Target, a DUF2096 family protein from a Candidatus Bathyarchaeota archaeon: MGYLTAWKVLEQMIADLRKRGIAIPADIMNDLKSAKILINILKADPCHIETSQKVEGYLLNIESYLVSQGQKRFGANYVEEWLRRLDEASQRPHEEEVAEEEKIRFIPGLPREQKWIRVKPTAEFTLERIKALAKEANLLFNVQSDGYLLVYGEDERIKEFVKKMATKYGLKEEK

Starting nanobody, numbered sequentially like the target: EVQLVESGGGVVQPGGSLRLSCVASRIPSGTYWMAWYRQTPGNQRDWLATIFINGLPFYADSVKGRFTVSRDNAKNTVYLQMNSLRPEDTALYYCRDRWSRYWGQGTLVTVSS

A model of the two together, with the target as the first chain:
Amino acid sequence: MGYLTAWKVLEQMIADLRKRGIAIPADIMNDLKSAKILINILKADPCHIETSQKVEGYLLNIESYLVSQGQKRFGANYVEEWLRRLDEASQRPHEEEVAEEEKIRFIPGLPREQKWIRVKPTAEFTLERIKALAKEANLLFNVQSDGYLLVYGEDERIKEFVKKMATKYGLKEEK
Amino acid sequence: EVQLVESGGGVVQPGGSLRLSCVASRIPSGTYWMAWYRQTPGNQRDWLATIFINGLPFYADSVKGRFTVSRDNAKNTVYLQMNSLRPEDTALYYCRDRWSRYWGQGTLVTVSS
Repeated sequence: MGYLTAWKVLEQMIADLRKRGIAIPADIMNDLKSAKILINILKADPCHIETSQKVEGYLLNIESYLVSQGQKRFGANYVEEWLRRLDEASQRPHEEEVAEEEKIRFIPGLPREQKWIRVKPTAEFTLERIKALAKEANLLFNVQSDGYLLVYGEDERIKEFVKKMATKYGLKEEK
Repeated sequence: EVQLVESGGGVVQPGGSLRLSCVASRIPSGTYWMAWYRQTPGNQRDWLATIFINGLPFYADSVKGRFTVSRDNAKNTVYLQMNSLRPEDTALYYCRDRWSRYWGQGTLVTVSS
């Protein structure tokens, strides 16, 4: 199920409609937020049918509104392009490991000048230890829904953080 | 998993009419969103029409005025009424629910004199 990928296409469509002067109702934005929360819950429990059905309902409600506005204001060709993107997104079963690294390189909401790295916690290098190193390097971080820690800030501080990780835990900065 | 089955295709003369059906073979989720597509050899599938659970329809410019999408929620069935058919409407026609992973086999419509 390509819920996250479809969610991202809907977010992009909202942004495009806003650029074109269309206001998006608060109820639609709230549904978008609710869908994202439930998608994250599904990552922890992928087989929970009731949560899947709620996600699908939220995404379809958002789509119905956006398609109606897009067709009304910009015609069928505008809507057809977005529907094609949604079809492709919804059929992708690829919200697993490989796409996570590729998608995270374009993190919406991060300033373009900031640098980032995603770190996977292990039994030996726990989330709390990674957070401590990030704080020591004066970097910001967020725990992401897939369990990775997103660490971001200035390039030099990211480089220092990577060096410290490699030094303290044997990670590969081979000389 | 929900399967959708297209039917109602056939051979018709130019100017004729056909009604296609798309029936959901399994519930629990029903068909909140349904769309019709068509495909000719060597081309991408073209979107034709979408209908939401509340009956609100949307059409591509190429078929607006000639094709009508409708639904019967009690039967989990969506219809595509095709009128004033032209030879260029000859194609394999598909229906899809938003969250279906697969395309069906489609139903063939041939418009020829």

Nothing here was measured in a lab: every structure and outcome is a computed prediction.

## Candidate 1: I53S

Binder I53, in CDR2, has no steady contact with the target. Is I53S predicted to improve on the starting design?

Prediction: No, it is a step backward. S53 makes no steady contact either, but the binder shifts, and its W33 loses target L60. The isoleucine may help indirectly by supporting the loop.

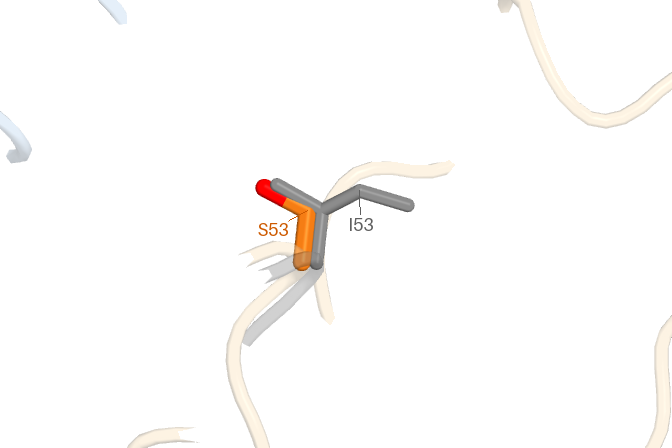
I53S, with the old binder laid onto the new pose and no target residue close enough to draw (throughout, old side chains are gray, new ones orange and target residues blue). Throughout, dashed lines are the polar contacts of just the one model drawn; the text follows the consensus of the predictions, so the two can differ.

## Candidate 2: S29F/F52Y/I53S

Binder S29 and I53 make no steady contact, while F52 rests against target E63 and S64. Compared with the running best, does S29F/F52Y/I53S improve binding?

Prediction: No, modelled binding declines. Y52 adds a hydrogen bond to target E63 and reaches L60, while F29 and S53 find no partner. I53S, unfavorable alone, could account for the loss.

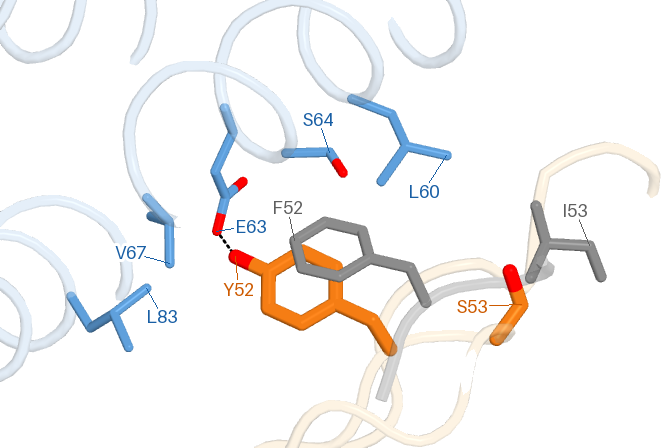
F52Y and I53S, with target L60, E63, S64, V67 and L83.

## Candidate 3: W99R

Binder W99, in CDR3, lies against target Y3, A6, E56, L59 and S90. If W99R is introduced, is binding predicted to drop?

Prediction: Yes, steeply, and no reliable pose emerges. A flexible, charged arginine probably cannot replace a broad ring on this partly hydrophobic patch, even with target E56 nearby.

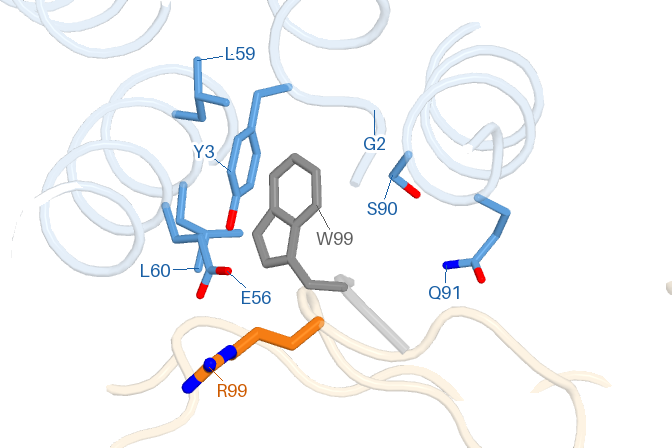
W99R laid onto the earlier pose, with target Y3, E56, L59 and S90 among the residues drawn.

## Candidate 4: R96T

Binder R96, in CDR3, leans on target Q91. Would R96T make binding worse or better?

Prediction: Worse. T96 has no steady contact, and the binder adopts a different pose. Threonine may be too short to preserve the arginine's contact or its support of the loop.

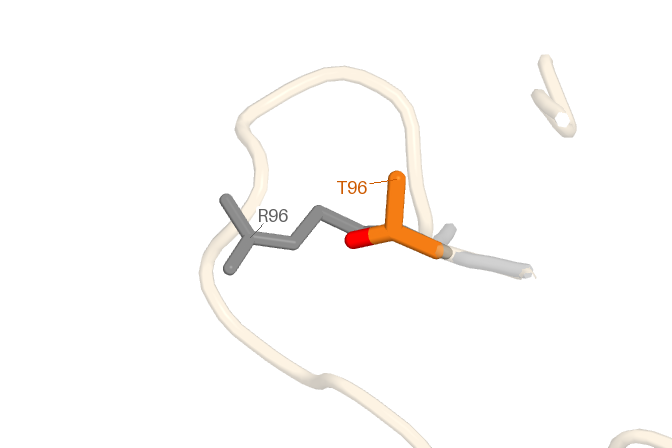
R96T, with the old binder laid onto the new pose and no target residue within drawing range.

## Candidate 5: Y32A/W33A/F52Y

In CDR1, binder Y32 and W33 both touch target L60, and W33 also hydrogen-bonds to E63. Binder F52 meets target E63 and S64. Does Y32A/W33A/F52Y improve recognition of the target?

Prediction: Yes, recognition improves, and this becomes the running best. The alanines only graze the target, while Y52 hydrogen-bonds to target E63 and packs against V67. The pose shifts, bringing binder W47 onto target D87 and binder F58 onto target A76 and V79. Removing two bulky rings may let the binder settle while tyrosine takes over the bond to E63, but no single mutation can be credited.

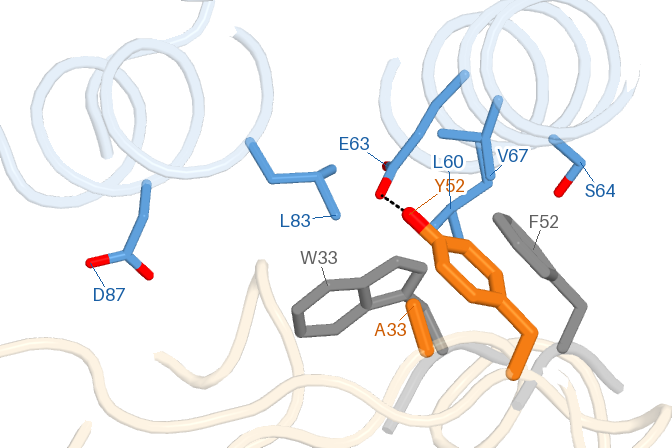
F52Y and W33A, with target L60, E63, S64, V67, L83 and D87.

## Candidate 6: S29T/L56P/F58G

Binder S29 brushes target L60, binder L56 touches target Q71, and binder F58 spreads over target V67, Q71, A76, V79, E80 and L83. Is S29T/L56P/F58G predicted to beat the running best?

Prediction: No, it is roughly equal and is not kept. T29 has no steady contact, P56 meets target S68, and G58 gives up most of the ring's packing. In the shifted pose, binder R26 forms a salt bridge with target E56 and binder Y52 packs more widely, which may compensate.

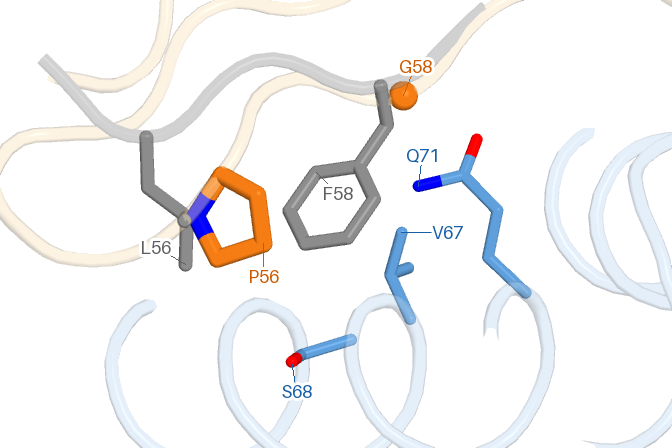
F58G and L56P, with the old binder laid onto the new pose, beside target V67, S68 and Q71.

## Candidate 7: N54D

Binder N54, in CDR2, has no steady partner on the target. Does N54D bind better than the running best?

Prediction: Yes, computed binding improves, and N54D is carried forward. D54 makes no steady contact either, and binder W99 loses a contact with target G2. The contacts do not explain the gain.

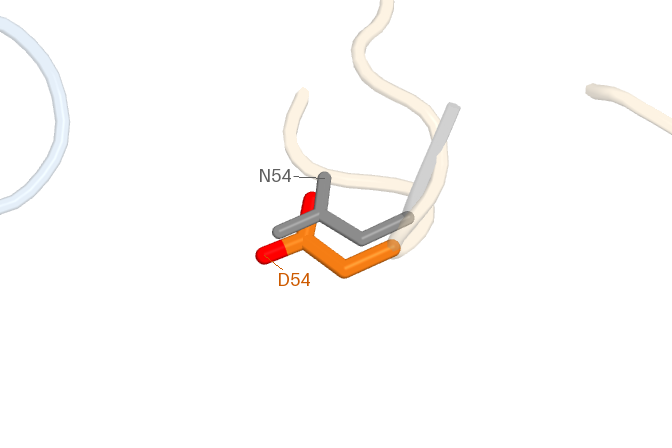
N54D, with no target residue near enough to draw.

## Candidate 8: P28W/Y52Q/Y59F

Binder P28 grazes target Q53. Binder Y52 hydrogen-bonds to target E63 and touches V67, and the backbone of binder Y59 bonds to target E80. With P28W/Y52Q/Y59F, is binding predicted to drop?

Prediction: Yes, sharply, leaving no dependable pose. Phenylalanine could still make a backbone bond, so the lost ring at 52 or the replaced proline seems the likelier cause.

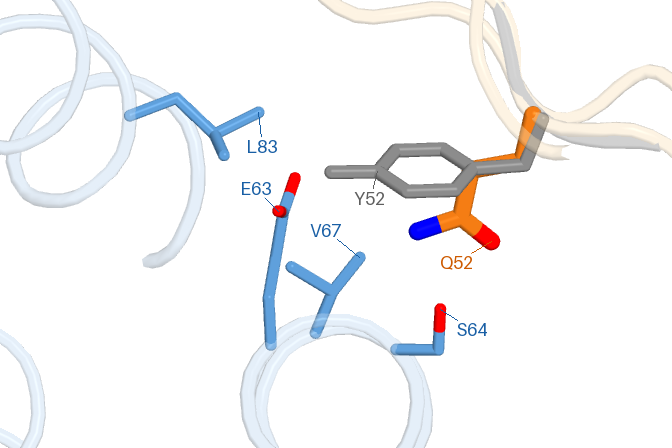
Y52Q laid onto the earlier pose, with target E63, S64, V67 and L83.

## Candidate 9: P28L/Y52I/R101F

Binder P28 lightly touches target Q53, and binder Y52 bonds to target E63. Binder R101, in CDR3, packs against target M1 and hydrogen-bonds to target S52. Would P28L/Y52I/R101F weaken or strengthen binding?

Prediction: It is expected to be much weaker, and the pose is uncertain. Neither isoleucine nor phenylalanine can supply those side-chain hydrogen bonds, a plausible cause, though the three effects cannot be separated.

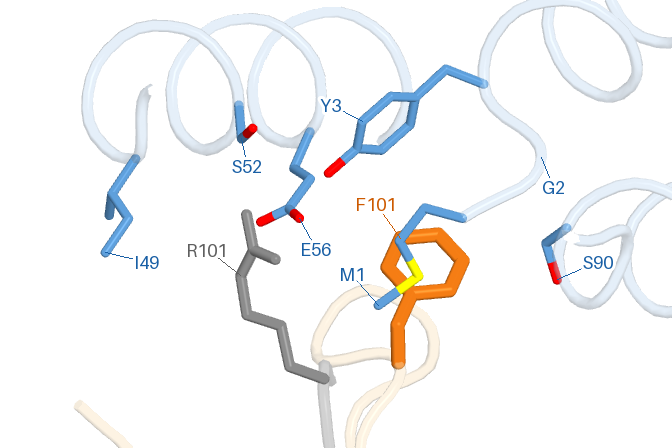
R101F laid onto the earlier pose, with target residues including M1, Y3, S52 and E56.

## Candidate 10: R98D

Binder R98, in CDR3, forms a salt bridge with target E63 and lies along L86 and S90. Does R98D improve recognition?

Prediction: No, recognition worsens greatly, and no convincing pose is found. Aspartate puts a short, negative side chain near target E63 and D87, probably trading attraction for repulsion and losing packing too.

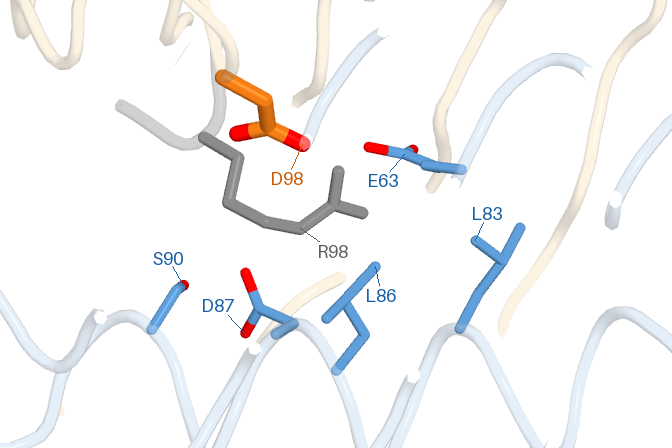
R98D laid onto the earlier pose, with target E63, L83, L86, D87 and S90.

## Candidate 11: F58L/R98N/W99F

Binder F58 covers the target patch around V67 and V79, R98 pairs with target E63, and W99 fills the patch around target Y3 and L59. Is F58L/R98N/W99F predicted to be an improvement?

Prediction: No, it is a large step backward, with no trustworthy pose. All three side chains shrink, and position 98 loses its charge. Since a candidate with glycine at 58 holds level, the CDR3 mutations are the stronger suspects.

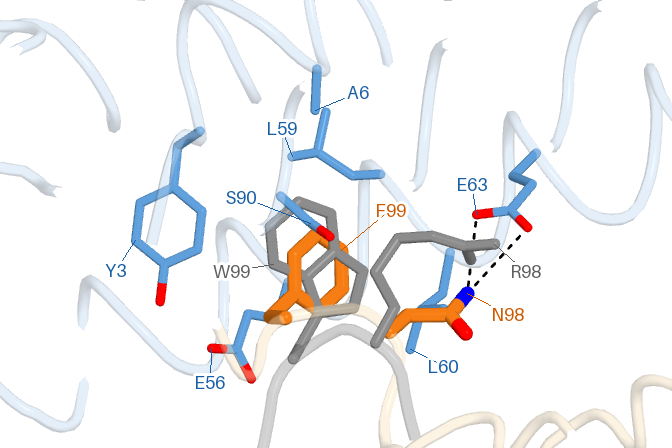
W99F and R98N, with target Y3, A6, E56, L59, L60, E63 and S90.

## Candidate 12: L56I

Binder L56, in CDR2, rests on target Q71. Compared with the running best, does L56I improve binding?

Prediction: No, modelled binding is on a par, and leucine stays. I56 only skims target Q71, while the backbone of binder R45 gains a hydrogen bond to target Q91. Close packing at 56 appears to matter little.

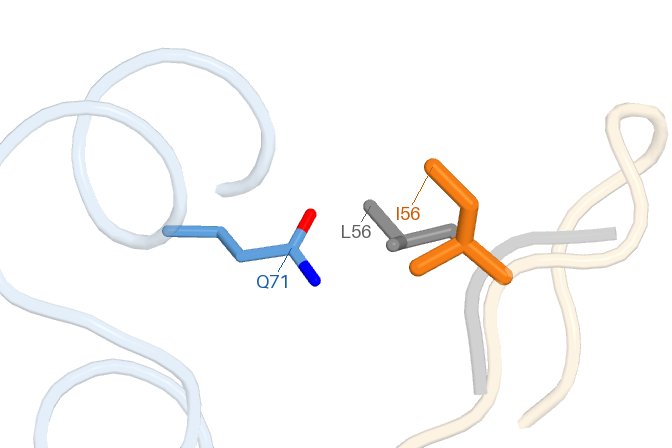
L56I, with target Q71.

## Candidate 13: F58Y/W99I/R101W

Binder F58 spans six target residues from V67 to L83, W99 sits against the Y3 and L59 patch, and R101 contacts target M1 and S52. If F58Y/W99I/R101W is introduced, is binding predicted to drop?

Prediction: Yes, by a wide margin. The pose shifts, leaving Y58 on target V67, S68 and Q71, and I99 on target E56 and L60. W101 takes over target Y3, A6 and S90, but a ring supplied from this position does not appear to make up for the losses.

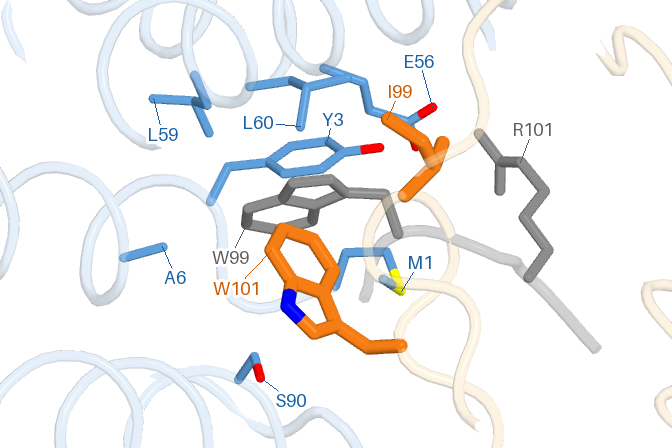
W99I and R101W, with target M1, Y3, A6, E56, L59, L60 and S90.

## Candidate 14: Y52R/L56F/Y59R

In CDR2, binder Y52 bonds to target E63, L56 touches target Q71, and the Y59 backbone bonds to target E80. Would Y52R/L56F/Y59R make binding worse or better?

Prediction: Far worse. R52 only brushes target N61, and F56 and R59 have no steady contacts. The binder shifts, and its framework Y37 loses the hydrogen bond to target D87. Adding positive charge seems insufficient on this acidic face, as neither arginine finds a salt bridge.

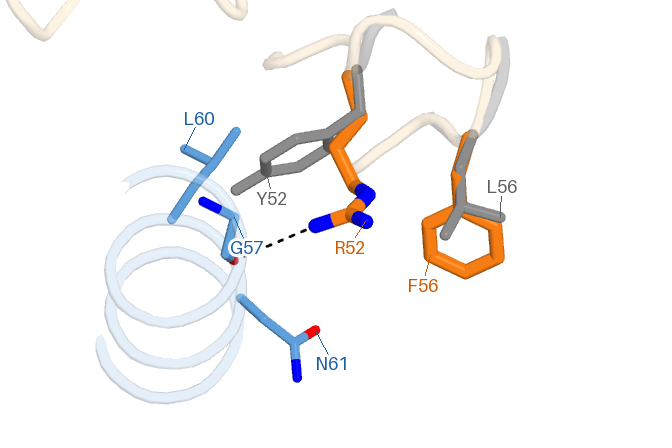
Y52R and L56F, with the old binder laid onto the new pose, beside target G57, L60 and N61.

## Candidate 15: A33W/Y52L/D54N

Binder A33 grazes target L60 and E63, Y52 bonds to E63, and D54 has no steady contact. Does A33W/Y52L/D54N improve recognition?

Prediction: No, recognition is much poorer. In a shifted pose, W33 meets target D87, L52 packs against target V67 and L83 without the bond to E63, and N54 skims target S68. Undoing the favorable N54D probably contributes, and the restored tryptophan may displace the binder.

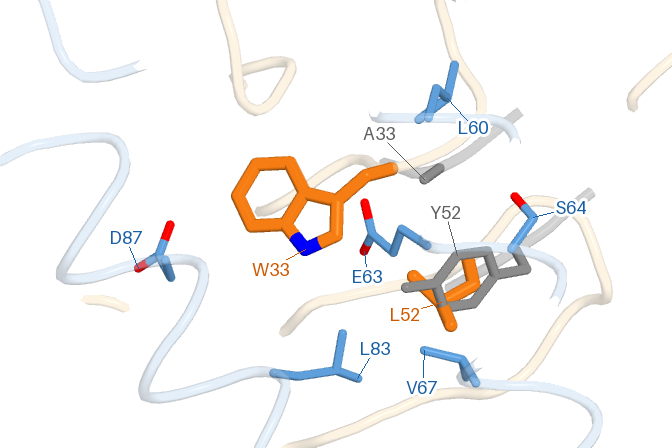
Y52L and A33W, with target L60, E63, S64, V67, L83 and D87.

## Candidate 16: P28N/S29M/R98Q

Binder P28 and S29 lightly touch target Q53 and L60, respectively, while R98 holds the salt bridge to target E63. Is P28N/S29M/R98Q predicted to improve on the running best?

Prediction: No, it falls far behind and yields no reliable pose. Glutamine is polar but cannot form a salt bridge. This fits a need for positive charge at 98, although the CDR1 mutations may contribute.

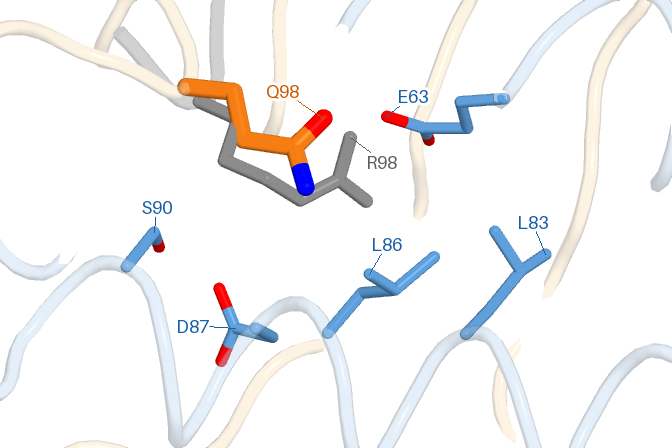
R98Q, with target E63, L83, L86, D87 and S90.

## Candidate 17: P28L/S29W/W99R

Binder P28 and S29 make only glancing contacts, whereas W99 packs against target Y3, A6, E56, L59 and S90. Does P28L/S29W/W99R bind better than the running best?

Prediction: No, computed binding declines heavily. The pose shifts, L28 and W29 have no steady contacts, and R99 makes only a hydrogen bond to target S90. A new salt bridge from binder R96 to target D87 does not rescue it. As with W99R alone, lost aromatic packing is the likely cause.

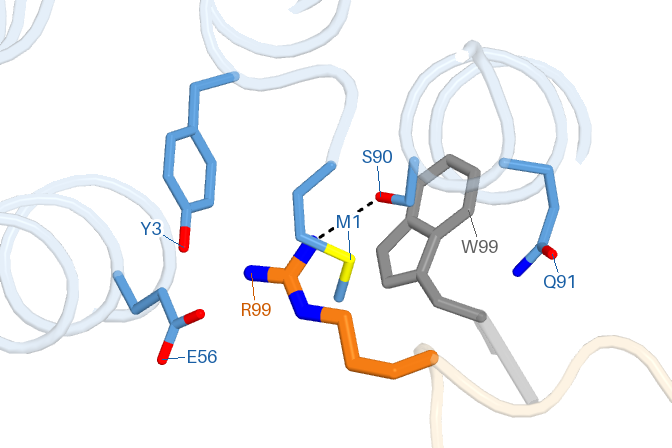
W99R, with the old binder laid onto the new pose, beside target M1, Y3, E56, S90 and Q91.

## What this target wants

The best design overall is candidate 7, which carries Y32A/W33A/F52Y/N54D: EVQLVESGGGVVQPGGSLRLSCVASRIPSGTAAMAWYRQTPGNQRDWLATIYIDGLPFYADSVKGRFTVSRDNAKNTVYLQMNSLRPEDTALYYCRDRWSRYWGQGTLVTVSS

It is predicted to bind far better than the starting design, with moderate confidence in the modelled interface.

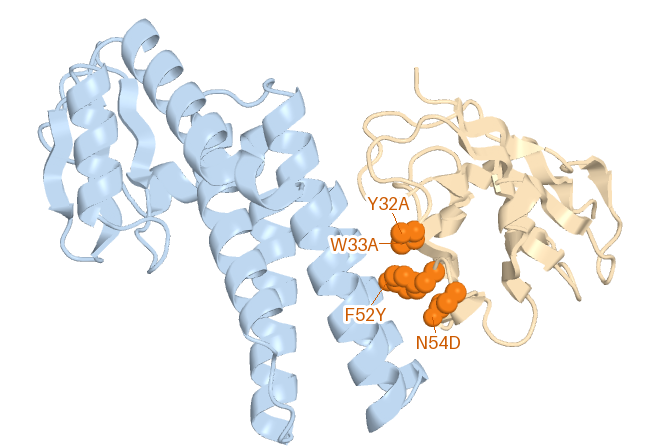
The final complex, with the target pale blue, the binder pale orange and side chains that differ from the start as orange spheres.

On this largely helical, acidic face, the predictions most clearly favor two CDR3 residues. Binder position 99 calls for tryptophan's broad ring against target Y3, A6 and L59, and 98 for a long, positive arginine that pairs with target E63. Every candidate replacing either fares far worse.

They also favor tyrosine at binder 52, bonding to target E63 and packing on V67, together with small residues at 32 and 33, though that evidence comes from combined mutations. Aspartate at 54 and isoleucine at 53 are preferred despite making no steady contact.

Further modelled support comes from binder Y37 and W47 around target D87, binder K64 and the Y59 backbone at target E80, and binder R101 at target M1 and S52. Binder F58 covers a broad, partly hydrophobic patch, yet its loss can apparently be offset, and 56 tolerates isoleucine.

The predictions argue against an acidic or neutral residue at 98, a smaller or charged one at 99, threonine at 96, and giving up the tyrosine at 52.